Researcher: The target is a DUF723 domain-containing protein from Formivibrio citricus.

Target sequence: MIFSIHGYRHCFQVAHPGSPVTVERYTRYREPVYLHCPIHGEVKASSAANVLLATHACPKCGEEASQATSYPSPENEGHKRRLSDSVLQRRMAKSSTPDCFDVHRDPSDPLFALFICPRHGPQKVRIGALVCGCVLCRKDRNQAKREAKQQMASSRTKIRK

Starting minibinder: SAIEEIMRLVREVRRANEDGKESFNEIIDYLMEEMGDIMSEMSEEELEEAADRLERMSKSASPRSRPIIKFALLLLSYVLFRRQQ

Backbone model:
Amino acid sequence: MIFSIHGYRHCFQVAHPGSPVTVERYTRYREPVYLHCPIHGEVKASSAANVLLATHACPKCGEEASQATSYPSPENEGHKRRLSDSVLQRRMAKSSTPDCFDVHRDPSDPLFALFICPRHGPQKVRIGALVCGCVLCRKDRNQAKREAKQQMASSRTKIRK
Amino acid sequence: SAIEEIMRLVREVRRANEDGKESFNEIIDYLMEEMGDIMSEMSEEELEEAADRLERMSKSASPRSRPIIKFALLLLSYVLFRRQQ
């Protein structure tokens, strides 16, 4: 399913009813979208889909609201409060791909972890995404599910009457 | 039924999101693909009933789960909008 600009504007109105923010430029739902905010002018949002789900239509309005209510967090220091490799391994063990191994923090980028998937080789993911496991394995499962659904539909047609 | 398939899909996706098993972008892509297939076979009355059931589900959903249900509702709204054109 692909959103045209007209479909996206409809969803935007449903998601942000009465908002004075308008959609200036849109290409695809996973691409950036350009908005006009009466307060912030032209604003680029990195994901058109995320704009539909955000609390605020304008991402800069959302940032200002978040800053007004956020508490300072020591986790933002990153490397001083890093999760140990054993915690990272435990997060992977709880994922959909618990057989991924050699899980450790990327020494060159402290927000990321490295691991080896037995099926897809070396992977790099954000620390917070370790519980999701190997993204390529997830894509393979989804493809297999779609193919199984098509096979069942074809079998029903073939068996009919 | 197609309505029950949508409800099962949304519950599965909510569980995956709450467990942290998938990134949000992967969840959105999965939902787009699977709901698109189911909705293609549904009448407008069935789409409206699915929307009603998802709205009821949203009222009891956690803040983390509400964006998932909201996106499913937007997809139903888009399909209904397109068919009325």

Modeller: All structures and binding effects here are computed, not measured.

Researcher: What does G20L/E33R/F81I do to the binder?

Modeller: It ranks lower than the starting design, which remains the baseline. Binder F81, on helix 4, rests against target H10, while G20 and E33 have no stable contacts. The variant cannot be placed reliably, so its new contacts are unknown. Losing an aromatic ring beside the histidine may matter, but the other mutations could also be responsible.

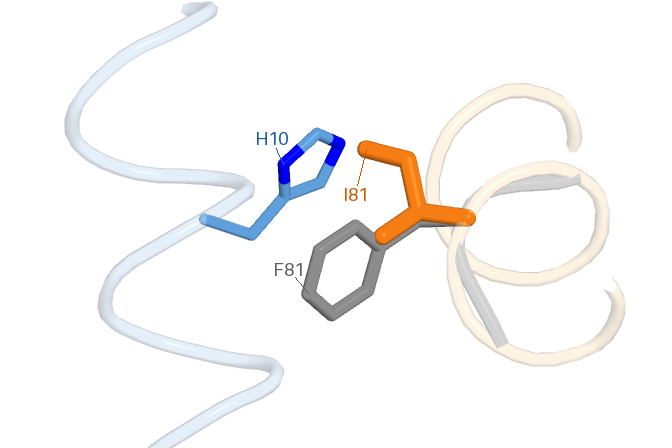
F81I overlaid on the earlier pose near target H10, with the old side chain gray, the new one orange and target residues blue. Throughout, dashed lines are the polar contacts of just the one model drawn; the description keeps to bonds found in a majority of the models.

Researcher: And D29S/K70I?

Modeller: The predicted effect is negative. Binder D29, on helix 2, hydrogen-bonds to target Y29 and forms a salt bridge with target R30. Binder K70, on helix 4, lies against target A15 and L53. The new pose is uncertain, but serine has no charge to pair with arginine, and isoleucine lacks lysine's reach. Either loss could contribute.

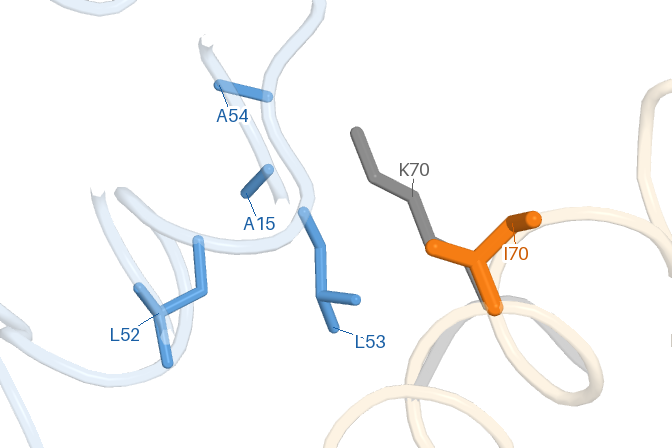
K70I overlaid on the earlier pose, with target A15, L52, L53 and A54.

Researcher: How does Y30L/K70R fare?

Modeller: It ranks about level, and the baseline stays. The pose shifts, and binder position 30, on helix 2, trades a faint contact with target R138 for one with A129. Binder R70 only grazes target A15, L52 and L53. Arginine keeps a long, positive side chain, which may explain why it is tolerated.

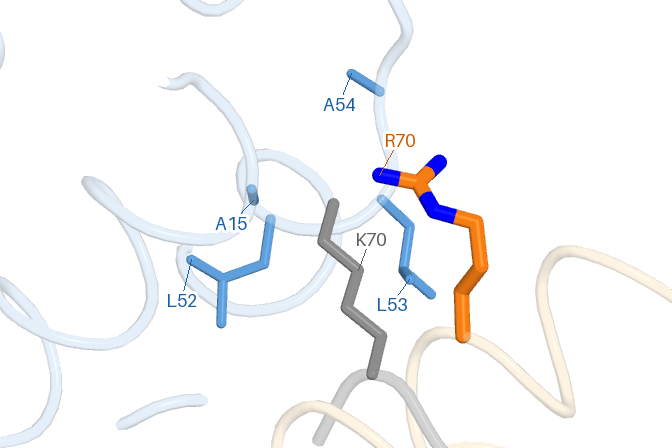
K70R beside target A15, L52, L53 and A54.

Researcher: What about K70W/L74I?

Modeller: That pair ranks lower and gives no dependable pose. In the baseline, binder L74 sits on helix 4 against a hydrophobic patch of target C11, V14, A15 and L52. Isoleucine branches closer to the backbone and may fit that patch poorly, or tryptophan may crowd the neighbouring site. This trial cannot separate the two.

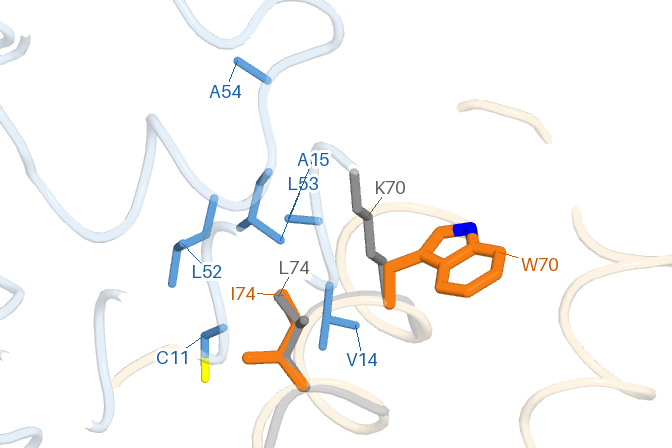
L74I and K70W overlaid on the earlier pose, with target C11, V14, A15, L52 and L53.

Researcher: Does E5K/D19Y/K21Y change anything?

Modeller: The ranking is essentially unchanged, so none is kept. In a shifted pose, binder loop residue 21 goes from brushing target K94 to resting on R138. Binder Y19, on helix 1, lightly touches target V131 and C132, and position 5 still has no lasting partner. The added contacts bring no net predicted gain.

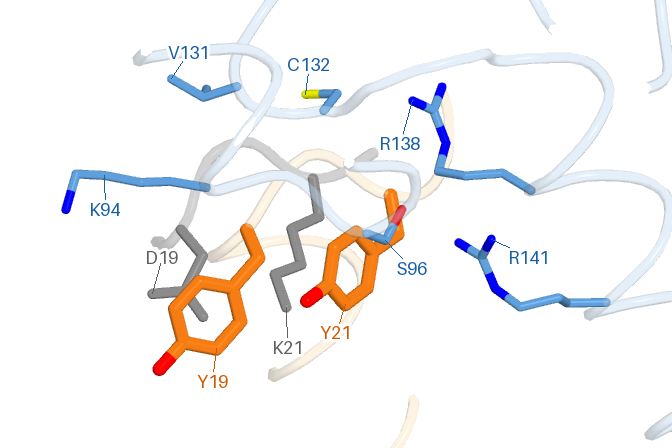
K21Y and D19Y with target K94, V131, C132 and R138.

Researcher: And E5I/Y30W?

Modeller: The predicted effect is neutral, leaving the baseline in place. The pose moves, and binder W30 lies against target G128, where tyrosine only skimmed R138. Binder I5 finds no regular contact. Glycine leaves room for a large ring, but filling that room does not lift this variant.

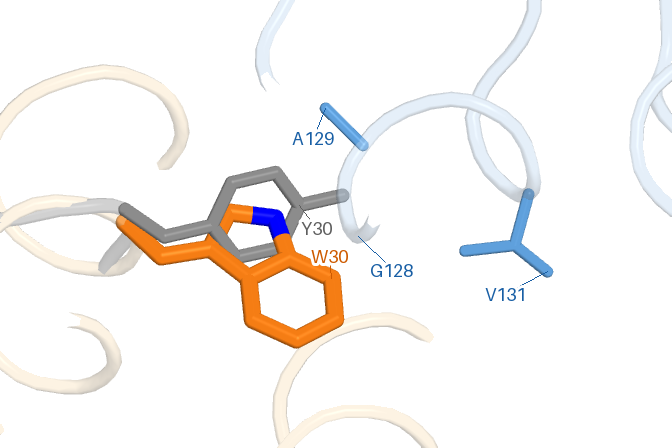
Y30W near target G128, A129 and V131, with the old binder overlaid on the new pose.

Researcher: What happens with F24M/F81W?

Modeller: It ranks far higher and becomes the baseline. Binder M24, on helix 2, keeps phenylalanine's contact with target L53. Binder W81 spreads across target H6, G7 and H10, where phenylalanine reached only H10. A broad ring suits a helix face opened up by glycine and flanked by histidines. That makes W81 the likelier contributor, though neither mutation appears alone.

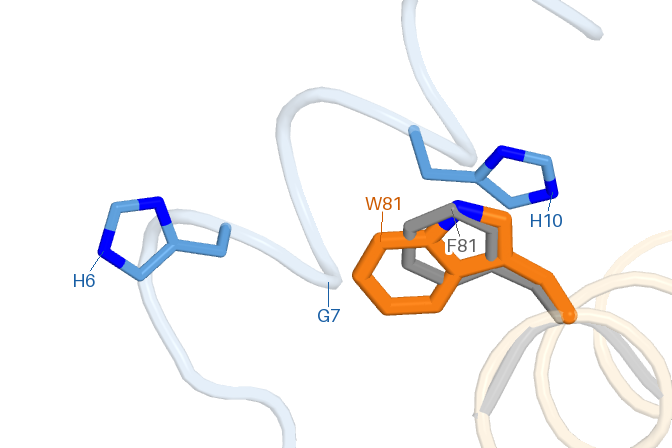
F81W against target H6, G7 and H10, with the old binder overlaid on the new pose.

Researcher: What does Y30L/Q84H do on that background?

Modeller: The predicted effect is positive, and both mutations carry forward. In the baseline, binder Y30 leans on target C132 and R138. After a shift in pose, L30 settles on target G128 and A129, and binder E34 picks up C132. Binder position 84 has no stable contact before or after. Leucine plausibly suits those small residues, but Y30L gave no gain alongside K70R, so any benefit may depend on the surrounding mutations.

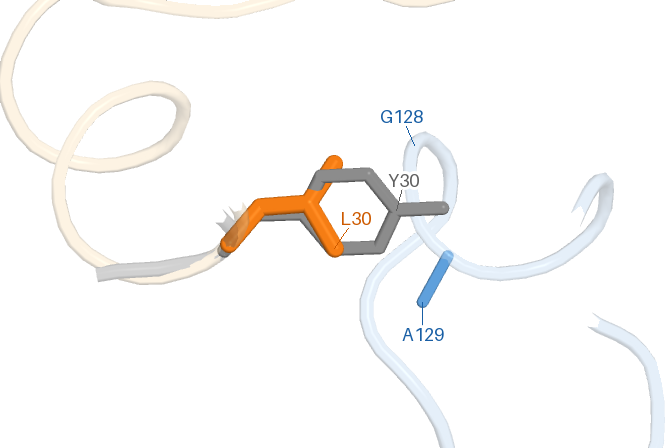
Y30L beside target G128 and A129, with the old binder overlaid on the new pose.

Researcher: How about D29W/D37Q?

Modeller: The design ranks far lower, and its placement becomes unreliable. Both mutations remove salt-bridging acids from binder helix 2: D29 pairs with target R30, and D37 with target R138. Tryptophan also adds bulk where aspartate hydrogen-bonds to target Y29. Both trials that replace D29 lose ground, suggesting that it matters, although each includes a second mutation.

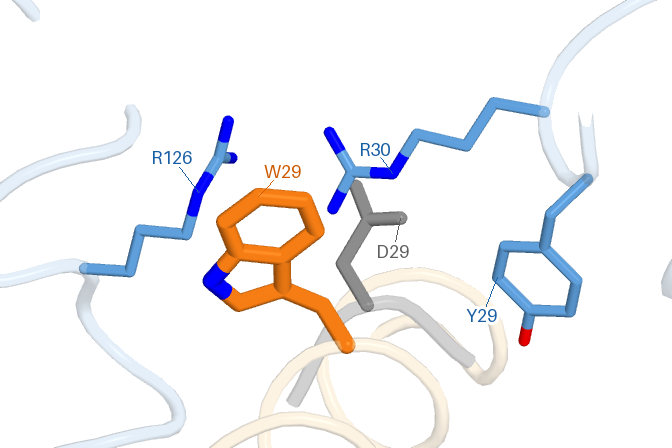
D29W with target Y29, R30 and R126.

Researcher: And E34D/D37E?

Modeller: This ranks lower. Binder E34 and D37 both form salt bridges with target R138 in the baseline, and E34 also touches C132. Afterwards, D34 just brushes R138, and E37 has only glancing contacts with target K139 and N142. The pose shifts, and binder I28 loses target L53. The charges are unchanged, so side-chain length appears to matter for reaching the arginine.

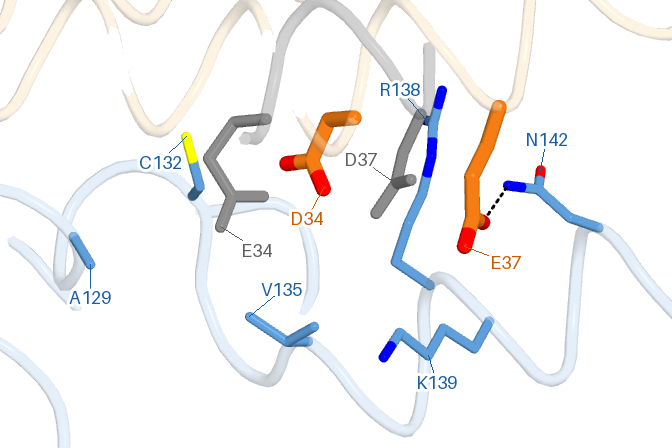
E34D and D37E with target C132, R138, K139 and N142.

Researcher: What is the effect of E55R/R56Q/L80V?

Modeller: It is predicted to be positive, making this the new baseline. Binder positions 55 and 56 are on helix 3, and 80 is on helix 4. None has a persistent target contact before or after, so the contacts do not explain the gain.

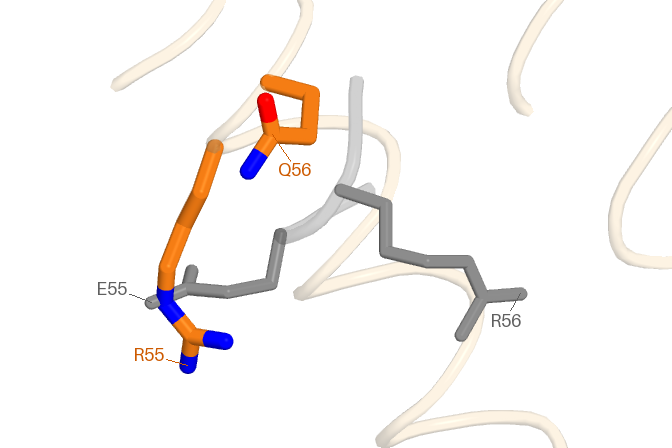
E55R and R56Q, with no target residue close enough to be drawn.

Researcher: What about A16L/F71Y?

Modeller: The variant ranks lower. Binder Y71, on helix 4, still meets target L53, while L16, on helix 1, adds faint contacts with target L83 and R91 to alanine's with G128. Binder L9, E12 and L30 gain contacts with target C132, R91 and G128 respectively, but binder Y78 loses its hydrogen bond to the backbone of target I2. That loss, or a polar hydroxyl in hydrophobic surroundings, may outweigh the additions.

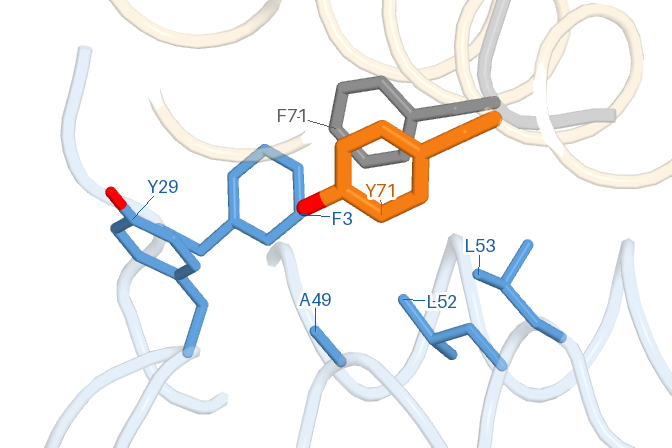
F71Y among target F3, Y29, A49, L52 and L53.

Researcher: How does M32I/E48K compare?

Modeller: Its predicted effect is negative. Binder M32, on helix 2, spans target M1, F3 and Y29, whereas I32 reaches only Y29. Binder position 48, on helix 3, stays out of steady contact. The design slips even though binder E5 gains a salt bridge with target R141 and binder L30 gains G128. Methionine's long, flexible chain probably fills this hydrophobic cluster better.

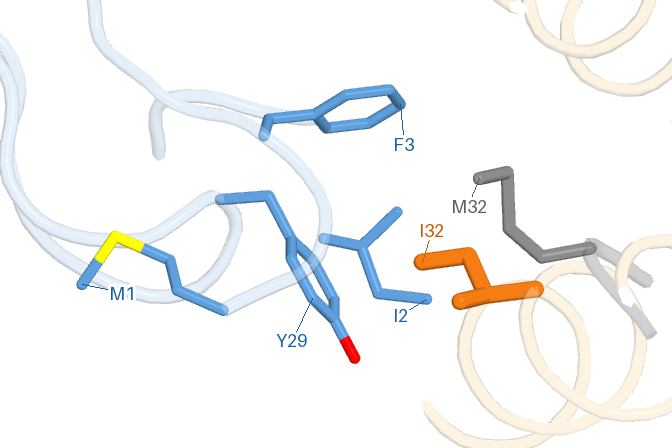
M32I with target M1, I2, F3 and Y29.

Researcher: And V13L/P67L?

Modeller: It ranks higher, so both join the baseline. Binder position 13, on helix 1, has no stable target contact either way, and L67 grazes target L53 just as proline did. Binder K70 even loses target A15. The contacts offer no explanation. Leucine favors helices more than valine or proline, so a steadier binder fold is one possibility.

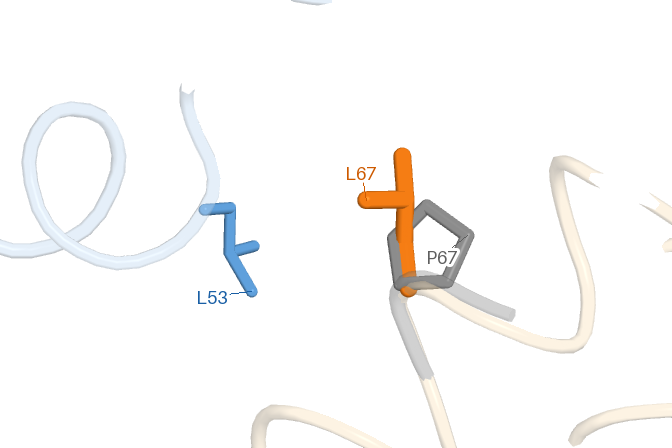
P67L near target L53, with the old binder overlaid on the new pose.

Researcher: What does S23N/F71S do?

Modeller: It ranks far lower. Binder S71 hardly reaches target L53, which phenylalanine lay against, and binder loop position 23 has no steady partner before or after. Binder I28 loses target Y29 and A49, and binder D29 loses its hydrogen bond to target Y29. New contacts from binder D19 to target R91 and binder K70 to target A15 do not compensate. Removing the ring may undermine the neighbouring hydrophobic packing, though S23N could contribute.

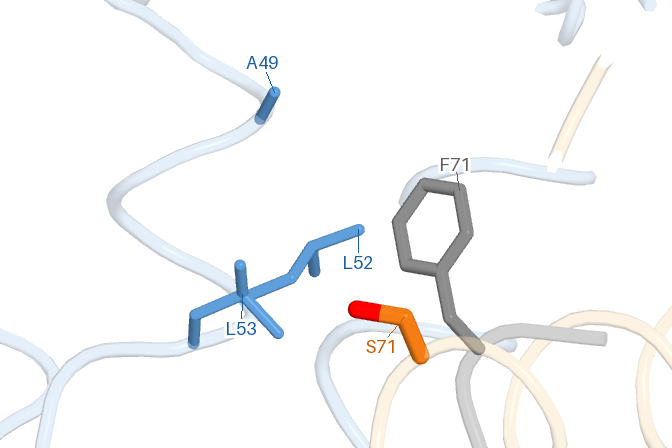
F71S beside target A49, L52 and L53.

Researcher: Which design is best overall?

Modeller: The one carrying V13L/F24M/Y30L/E55R/R56Q/P67L/L80V/F81W/Q84H. It ranks far higher than the start, and its interface is predicted with confidence.

Final sequence: SAIEEIMRLVRELRRANEDGKESMNEIIDLLMEEMGDIMSEMSEEELEEAADRLRQMSKSASPRSRLIIKFALLLLSYVVWRRHQ

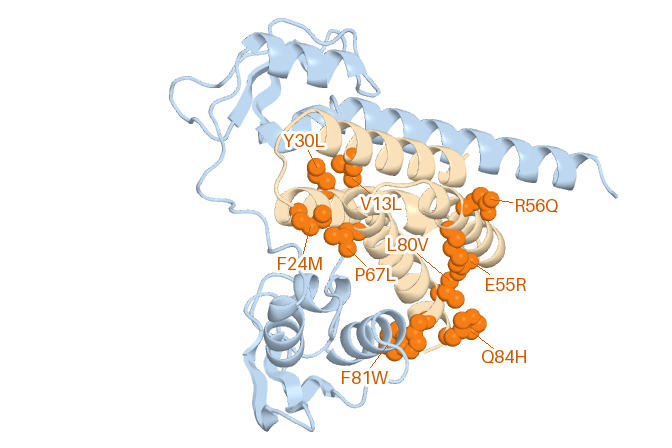
The final complex, with the target pale blue, the binder pale orange and side chains that differ from the start as orange spheres.

Researcher: What does this target want from a binder?

Modeller: The predictions favor hydrophobic coverage from helices 2 and 4. On binder helix 4, that means a broad aromatic at 81 over target H6, G7 and H10, leucine at 74 on the patch around target V14, and phenylalanine at 71 against target L53. Binder Y78 covers target M1, F3, G7 and C11 and hydrogen-bonds to the I2 backbone. Binder S77 hydrogen-bonds to target H10, and binder K70 to the backbone of target L52.

On binder helix 2, they favor methionine's reach at 32, I28 against target Y29 and A49, and tentatively leucine at 30 against target G128 and A129. Acids complete the interface: binder E26, D29, E34 and E41 pair with target K80, R30, R138 and R146 respectively.

The changes to avoid, all inferred from combined mutations, are removing the charge at binder 29, swapping the acid lengths at 34 and 37, putting isoleucine at 32, 70, 74 or 81, and making 71 polar. Extra contacts at the edges do not by themselves ensure stronger predicted binding.